# Side-chain replacements in an antibody Fv against RsfS

The target was ribosomal silencing factor RsfS: MQPDNLQQFIIQKIEDIKGKDIVTLDVRGKSSITDYMIICTGTSNRHVSSIADNIIEEAKKAGLLVLGSEGQADADWIVVDLDNVIVHVMQEESRQLYELEKLWG

The starting Fv, numbered sequentially along each chain, was: VH: EVQLVQSGAEVKKPGESLKISCKGSGYLFMYYRMGWVRQMPGKGLEWMGDIDTLKSDTTYSEKFKVQVTISADKSISTAYLQWSSLKASDTAMYYCARGSQLSAQESKYRLEYWGQGTLVTVSS VL: DIVMTQTPLSLSVTPGQPASISCRSSQSLLDSDGINYLHWYLQKPGQSPQLLIYKASNRFSGVPDRFSGSGSGTDFTLKISRVEAEDVGVYYCSQSLQYPLTFGQGTKVEIK

In silico complex, binder last:
Amino acid sequence: MQPDNLQQFIIQKIEDIKGKDIVTLDVRGKSSITDYMIICTGTSNRHVSSIADNIIEEAKKAGLLVLGSEGQADADWIVVDLDNVIVHVMQEESRQLYELEKLWG
Amino acid sequence: EVQLVQSGAEVKKPGESLKISCKGSGYLFMYYRMGWVRQMPGKGLEWMGDIDTLKSDTTYSEKFKVQVTISADKSISTAYLQWSSLKASDTAMYYCARGSQLSAQESKYRLEYWGQGTLVTVSS
Amino acid sequence: DIVMTQTPLSLSVTPGQPASISCRSSQSLLDSDGINYLHWYLQKPGQSPQLLIYKASNRFSGVPDRFSGSGSGTDFTLKISRVEAEDVGVYYCSQSLQYPLTFGQGTKVEIK
């Protein structure tokens, strides 16, 4: 799947579970680990988990490569590695503290 | 698989400097704190400090904050523990240990994976 | 600093029998989020420590179900339902409610 189509797919899956404040960052030339980052906000640990689980499940159904995910145990911040895109599903407090948009924007 | 590989054993004299390393692999290095733990011969575990590898912020136990410097190089997935002037009392095993996923609750992590340890011997 | 006190400091167990280790903290480890920030580690002879139990009662990945943690506030217990030879080593409790992170003195478990 082309990067633009992959990003649109992921954004839709975040919106389907009411994920908030979705931001996409082009990190080509800034990061060696991926091409794009998508950041969104969940309102609770359960909501963060639900968003991440939906992304993973729907990506697998679509035949996309899911390299892994991290952070499910605590669910304050879950990272989903889809190879060309890394998705960050964060509670507001963690999102404000780490300011990934400033780091990679 | 998560691996933390530390630099090899060191034999030093009092007053010498030393920098030991801990290289992480099999995970996204900058999304986890790296902690350092000392174990003196025959003794228990002592937390020395940690580094938030994303923000490069360090926190030290008061006991150690003047004695060591903790740092990291994200580009090579490596954390460091450094002394500017070793003392005989620094003779110990030093472990790096990876924290749980970064969160806004900075101290509230557990040490999930541990390096093999670096034995530092300081004698005249 | 939060002081962590373990009892007993040494424990000799017949294989297949249960073992129980107590950990007490100098102040409550129960945070306003309802979570106890208390963890258990095992250091086998000649090895690095390894995480067993986190947040008082959660088994870490790969940890056998014969290990269980319980307790809240200031009093915590690690139980091994049936001790095996591979369980020999020093067990540490640790708190992460606040900096600095602190460990108990350790409990050495050995086989009779």

All structures and binding effects described here were computed, and none was measured.

## VH M30E+Q101I

VH M30 in CDR-H1 grazed target I33 and W104, while VH Q101 in CDR-H3 rested against target G71. The mutant was predicted to bind more tightly than the starting Fv and became the working design. VH E30 remained peripheral, but VH I101 added target E70 and V79. Broader nonpolar packing may have helped, although neither replacement was tested alone.

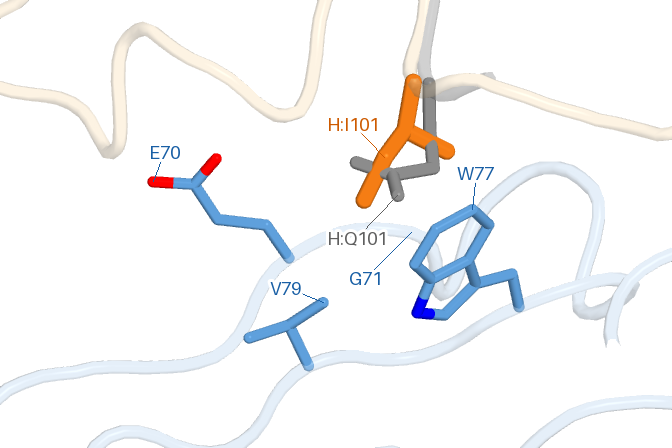
VH Q101I, with the old side chain gray, the new one orange, and target E70, G71, W77 and V79 blue. Dashes in these pictures mark polar contacts in a single prediction; the text goes by what most predictions agree on, which may be fewer bonds.

## VH Y31W+L54I

VH Y31 lay against target W77 and H88, hydrogen-bonding to the latter, and VH L54 touched target Y98 and L103. This form performed worse than the working design in the predictions. The tryptophan reached more residues but lost the hydrogen bond, and the isoleucine lost target L103. Either loss could have mattered.

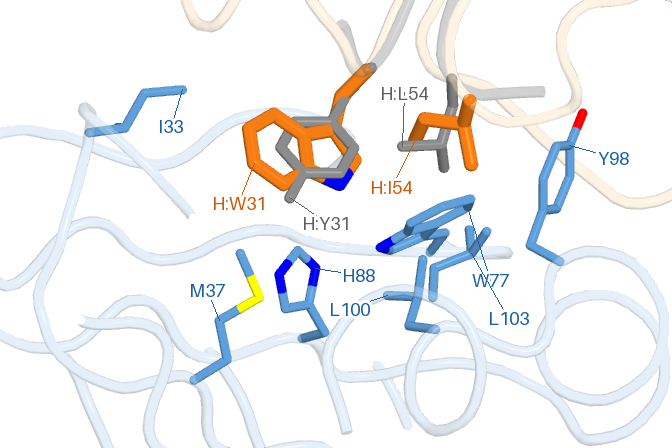
VH Y31W+L54I near target W77, H88, Y98 and L103.

## VH Y32H

VH Y32 touched target E70 and hydrogen-bonded to it. The replacement was computed to enhance affinity and was carried forward. Histidine kept the contact without that bond, while VH R98 gained a salt bridge to target E70. The smaller ring perhaps allowed this pairing, outweighing the approach of negatively charged VH E112 to the same carboxylate.

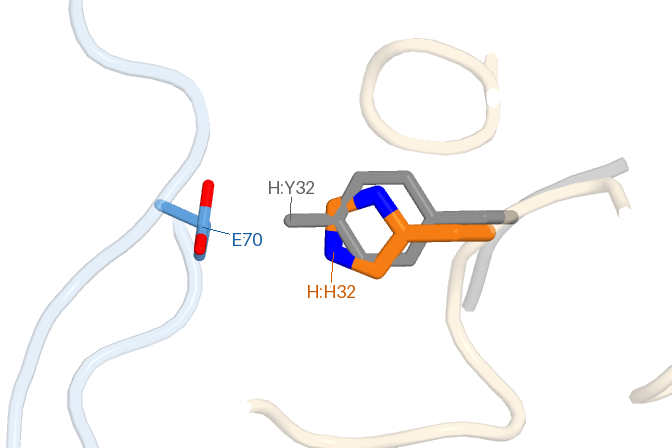
VH Y32H beside target E70.

## VH A104N

VH A104 in CDR-H3 sat against target E93 and made a backbone hydrogen bond to target S94. The predicted result was a loss of binding. Asparagine kept both interactions and added target L97, so the contacts did not explain the decline.

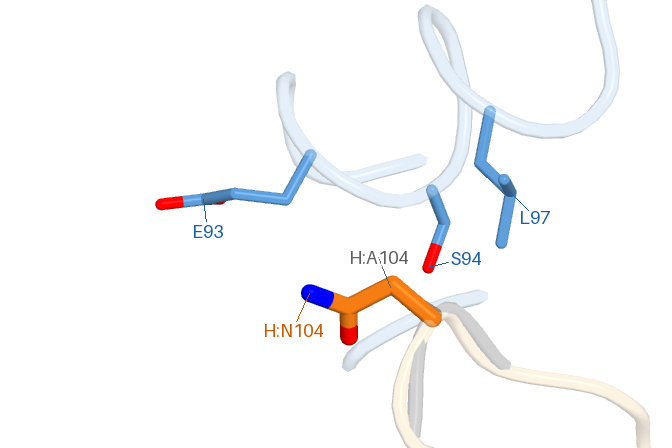
VH A104N with target E93, S94 and L97.

## VH L28F+L102Y

VH L28 nestled against target V79, D81 and I86, and VH L102 against target W77 and Y98. The mutant was expected to bind far less tightly than the working design. Both aromatics retained those partners, but the hydrogen bond from VH D52 to target Y98 and the VH R98 salt bridge disappeared. The added bulk may have displaced these polar pairs.

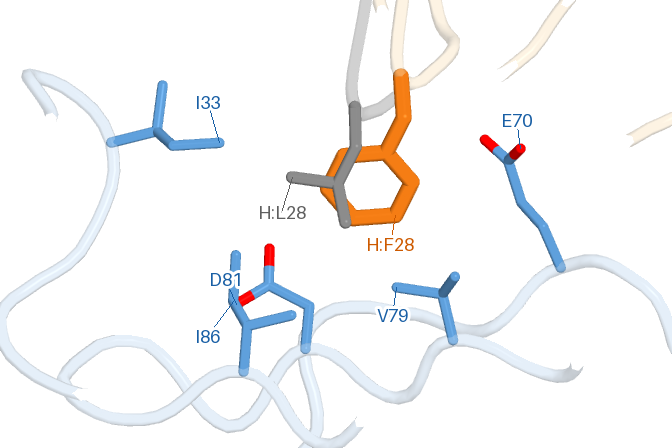
VH L28F among target E70, V79, D81 and I86.

## VH R98N

VH R98, at the base of CDR-H3, formed a salt bridge with target E70. The asparagine form fared worse in modelling than the working design. Short and neutral, the new side chain found no steady partner, suggesting that arginine's reach and charge mattered.

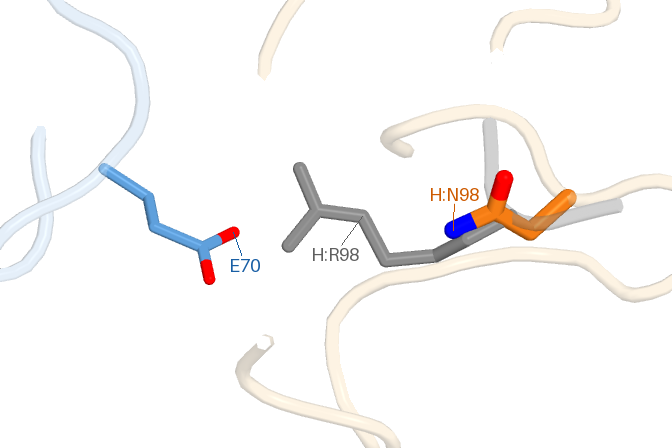
VH R98N with target E70.

## VH Y31F+H32Y

VH Y31 contacted target W77 and H88, and VH H32 contacted target E70. The pair was predicted to reduce affinity sharply. Phenylalanine added target W104 and the restored tyrosine regained its hydrogen bond, but VH L28 left target V79 and D81. A shift in CDR-H1 packing may have outweighed the additions.

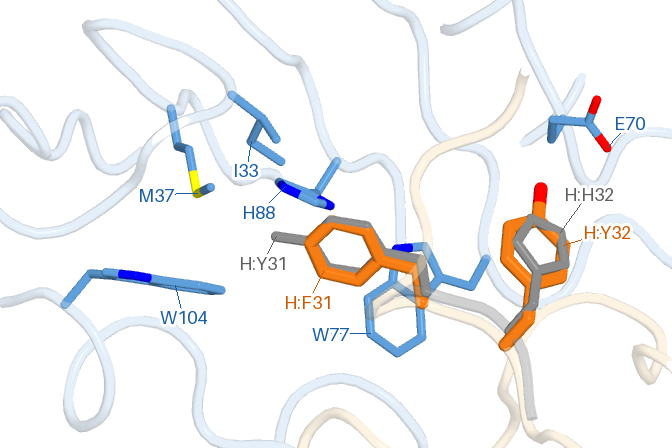
VH Y31F+H32Y near target E70, W77, H88 and W104.

## VH A104G

VH A104 met a target helix at E93 and S94. The computed verdict on glycine was a large loss. The packing and backbone hydrogen bond both vanished, leaving glancing contact with target L97 and Y98. Removing the methyl group probably loosened the loop.

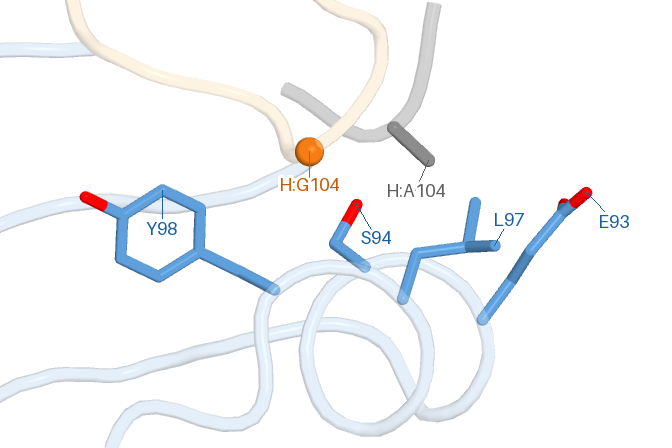
VH A104G with target E93, S94, L97 and Y98.

## VH I101F+E106K

VH I101 covered target E70, G71 and V79, while VH E106 brushed target L97. This candidate was predicted to bind more weakly than the working design. Phenylalanine added target W77, and lysine had no steady contact. VH L28 lost target D81 and I86, and VH H32 lost target E70, possibly because the ring crowded CDR-H1.

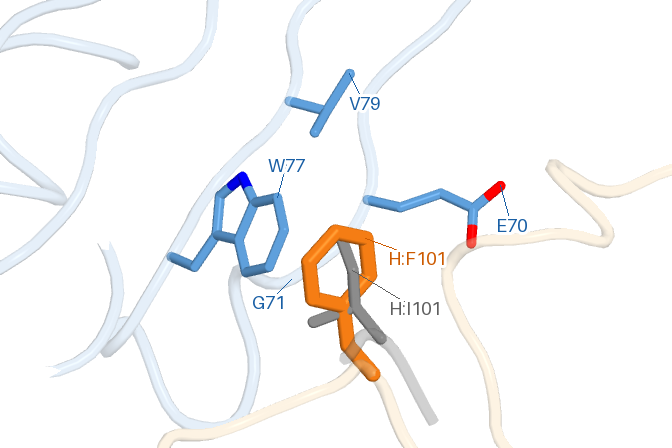
VH I101F among target E70, G71, W77 and V79.

## VH T53V+E106K

VH T53 in CDR-H2 had no steady target contact, and VH E106 only skimmed target L97. This form outperformed the working design in the predictions and replaced it. Neither new side chain engaged the target, but VH K55 gained a hydrogen bond to the backbone of target L97. The benefit was presumably indirect and could not be assigned to either replacement.

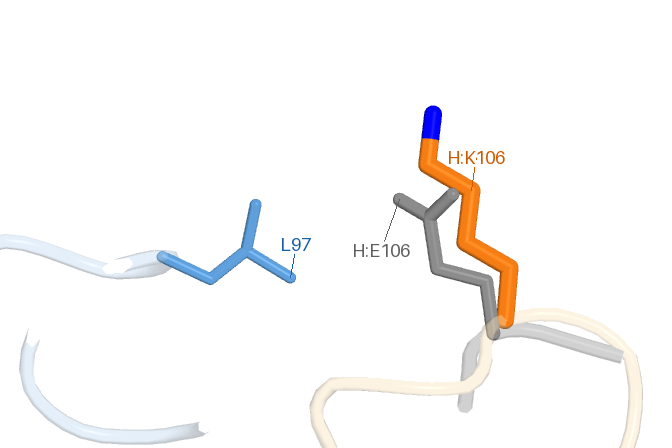
VH E106K near target L97.

## VH A104Y

VH A104 still touched target E93 and held its backbone bond to target S94. Tyrosine was computed to be roughly affinity-neutral and was not adopted. It preserved that bond and spread across target D76, E93, S94 and L97. The site apparently had room for a ring without rewarding it.

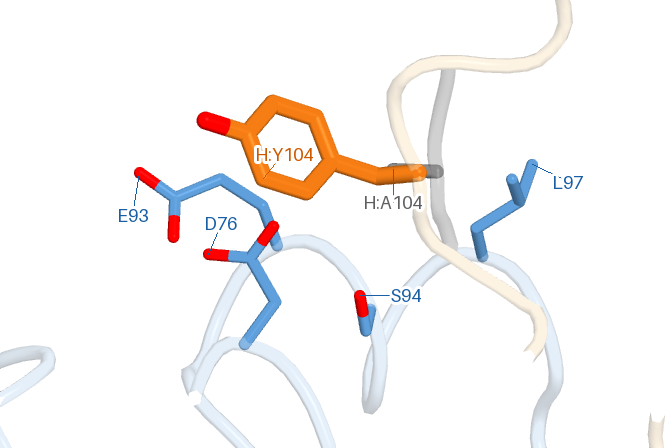
VH A104Y with target D76, E93, S94 and L97.

## VH D52W+I101P

VH D52 in CDR-H2 hydrogen-bonded to target Y98, and VH I101 lay over target E70, G71 and V79. The prediction was a large loss of binding. The complex could not be modelled reliably, leaving the new contacts unknown. Tryptophan may have disrupted the polar site, or proline may have distorted CDR-H3.

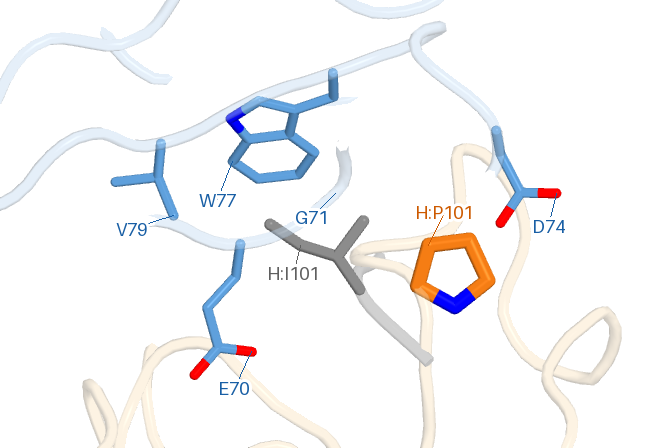
VH I101P with target E70, G71 and V79.

## VH Y27V+H32N

VH Y27 grazed target E70, while VH H32 pressed against it. The mutant was expected to bind much more weakly than the working design. Neither new residue held a steady contact, and VH L28 lost target D81 and I86. One or both rings may have supported the shape of CDR-H1.

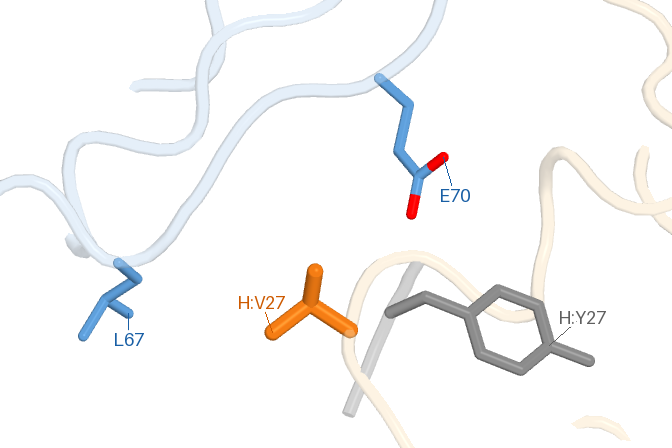
VH Y27V near target L67 and E70.

## VH L28D

VH L28 occupied the patch formed by target V79, D81 and I86. The aspartate form performed far worse in modelling than the working design. It gave up that packing and placed a negative charge beside target D81, probably adding repulsion to the loss of hydrophobic contact.

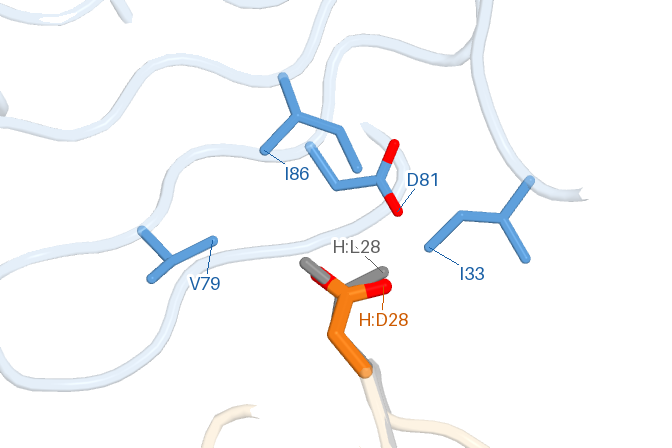
VH L28D among target I33, V79, D81 and I86.

## VH L102G+R110E

VH L102 lay against target W77 and Y98, and VH R110 formed a salt bridge with target D74. Together the replacements greatly reduced predicted affinity. No dependable binding geometry emerged. Removing a hydrophobic anchor and reversing a complementary charge were both plausible causes.

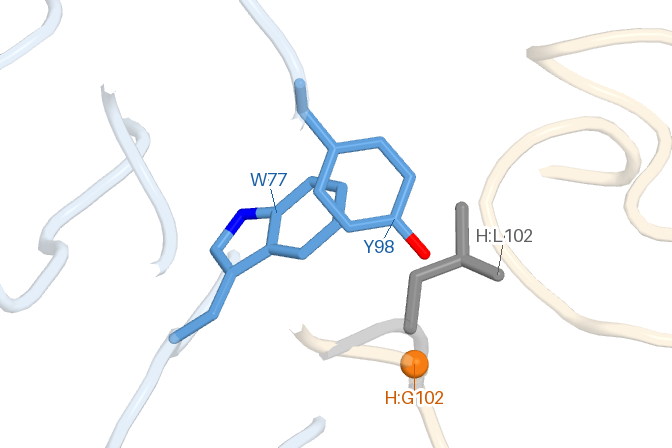
VH L102G with target W77 and Y98.

## VH S103N

VH S103 made only faint contact with target D76, S94, L97 and Y98. The computed result was essentially no change, and serine stayed. Asparagine skirted the same residues, suggesting that neither polar side chain contributed much.

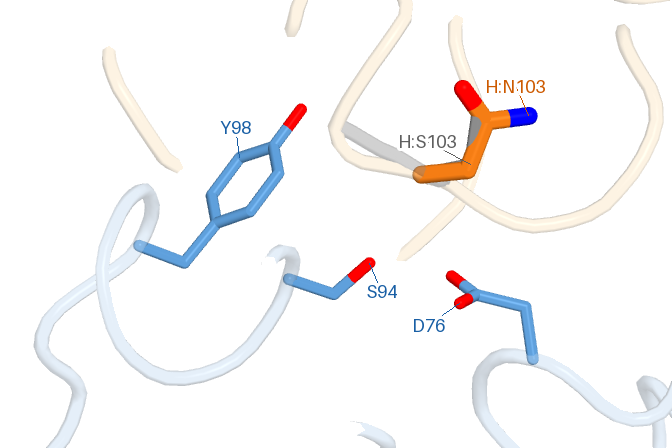
VH S103N near target D76, S94 and Y98.

## VL Y54F+K55R

Framework residue VL Y54 touched target A73, and VL K55 in CDR-L2 formed a salt bridge with target D74. The mutant was predicted to bind about as well as the working design, which was retained. Both interactions survived, probably because the ring and the positive charge were conserved.

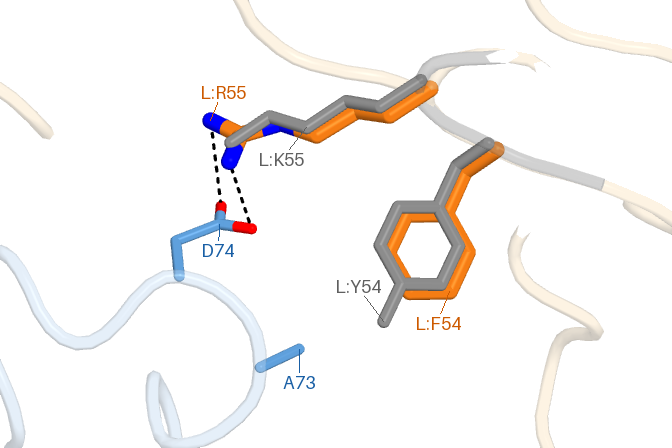
VL Y54F+K55R beside target A73 and D74.

## The resulting design: VH M30E+Y32H+T53V+Q101I+E106K

The best design overall carried these five replacements and was predicted to bind far better than the starting Fv, with a confidently modelled interface.

Its sequence was: VH: EVQLVQSGAEVKKPGESLKISCKGSGYLFEYHRMGWVRQMPGKGLEWMGDIDVLKSDTTYSEKFKVQVTISADKSISTAYLQWSSLKASDTAMYYCARGSILSAQKSKYRLEYWGQGTLVTVSS VL: DIVMTQTPLSLSVTPGQPASISCRSSQSLLDSDGINYLHWYLQKPGQSPQLLIYKASNRFSGVPDRFSGSGSGTDFTLKISRVEAEDVGVYYCSQSLQYPLTFGQGTKVEIK

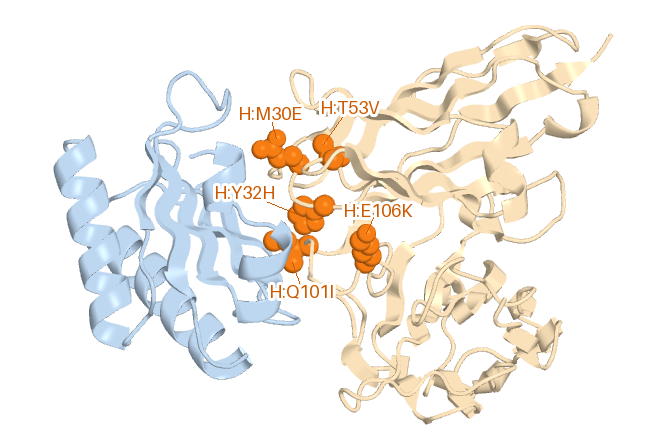
The final complex, with the target pale blue, the Fv pale orange and the replaced side chains as orange spheres.

## What the predictions favored

The predictions favored aliphatic side chains at the hydrophobic sites: VH L28 on target V79 and I86, VH I101 on target G71 and V79, VH L102 on target W77 and Y98, and VH L54 on target Y98 and L103. The preferred rings were VH Y31 against target W77 and H88, and the compact VH H32 against target E70. Several of these preferences rested only on paired replacements.

Around this packing, the favored design set positive charges opposite the target's acids, with VH R98 at target E70 and both VH R110 and VL K55 at target D74. It also kept hydrogen bonds from VH D52 to target Y98 and from the backbone of VH A104 to target S94.

The models disfavored an acid at VH 28, removal of the arginine at VH 98, and glycine or asparagine at VH 104, where tyrosine was tolerated. Candidates that put bulkier aromatics at VH 28, 31, 101 or 102 also fell behind, even when the new ring touched more of the target.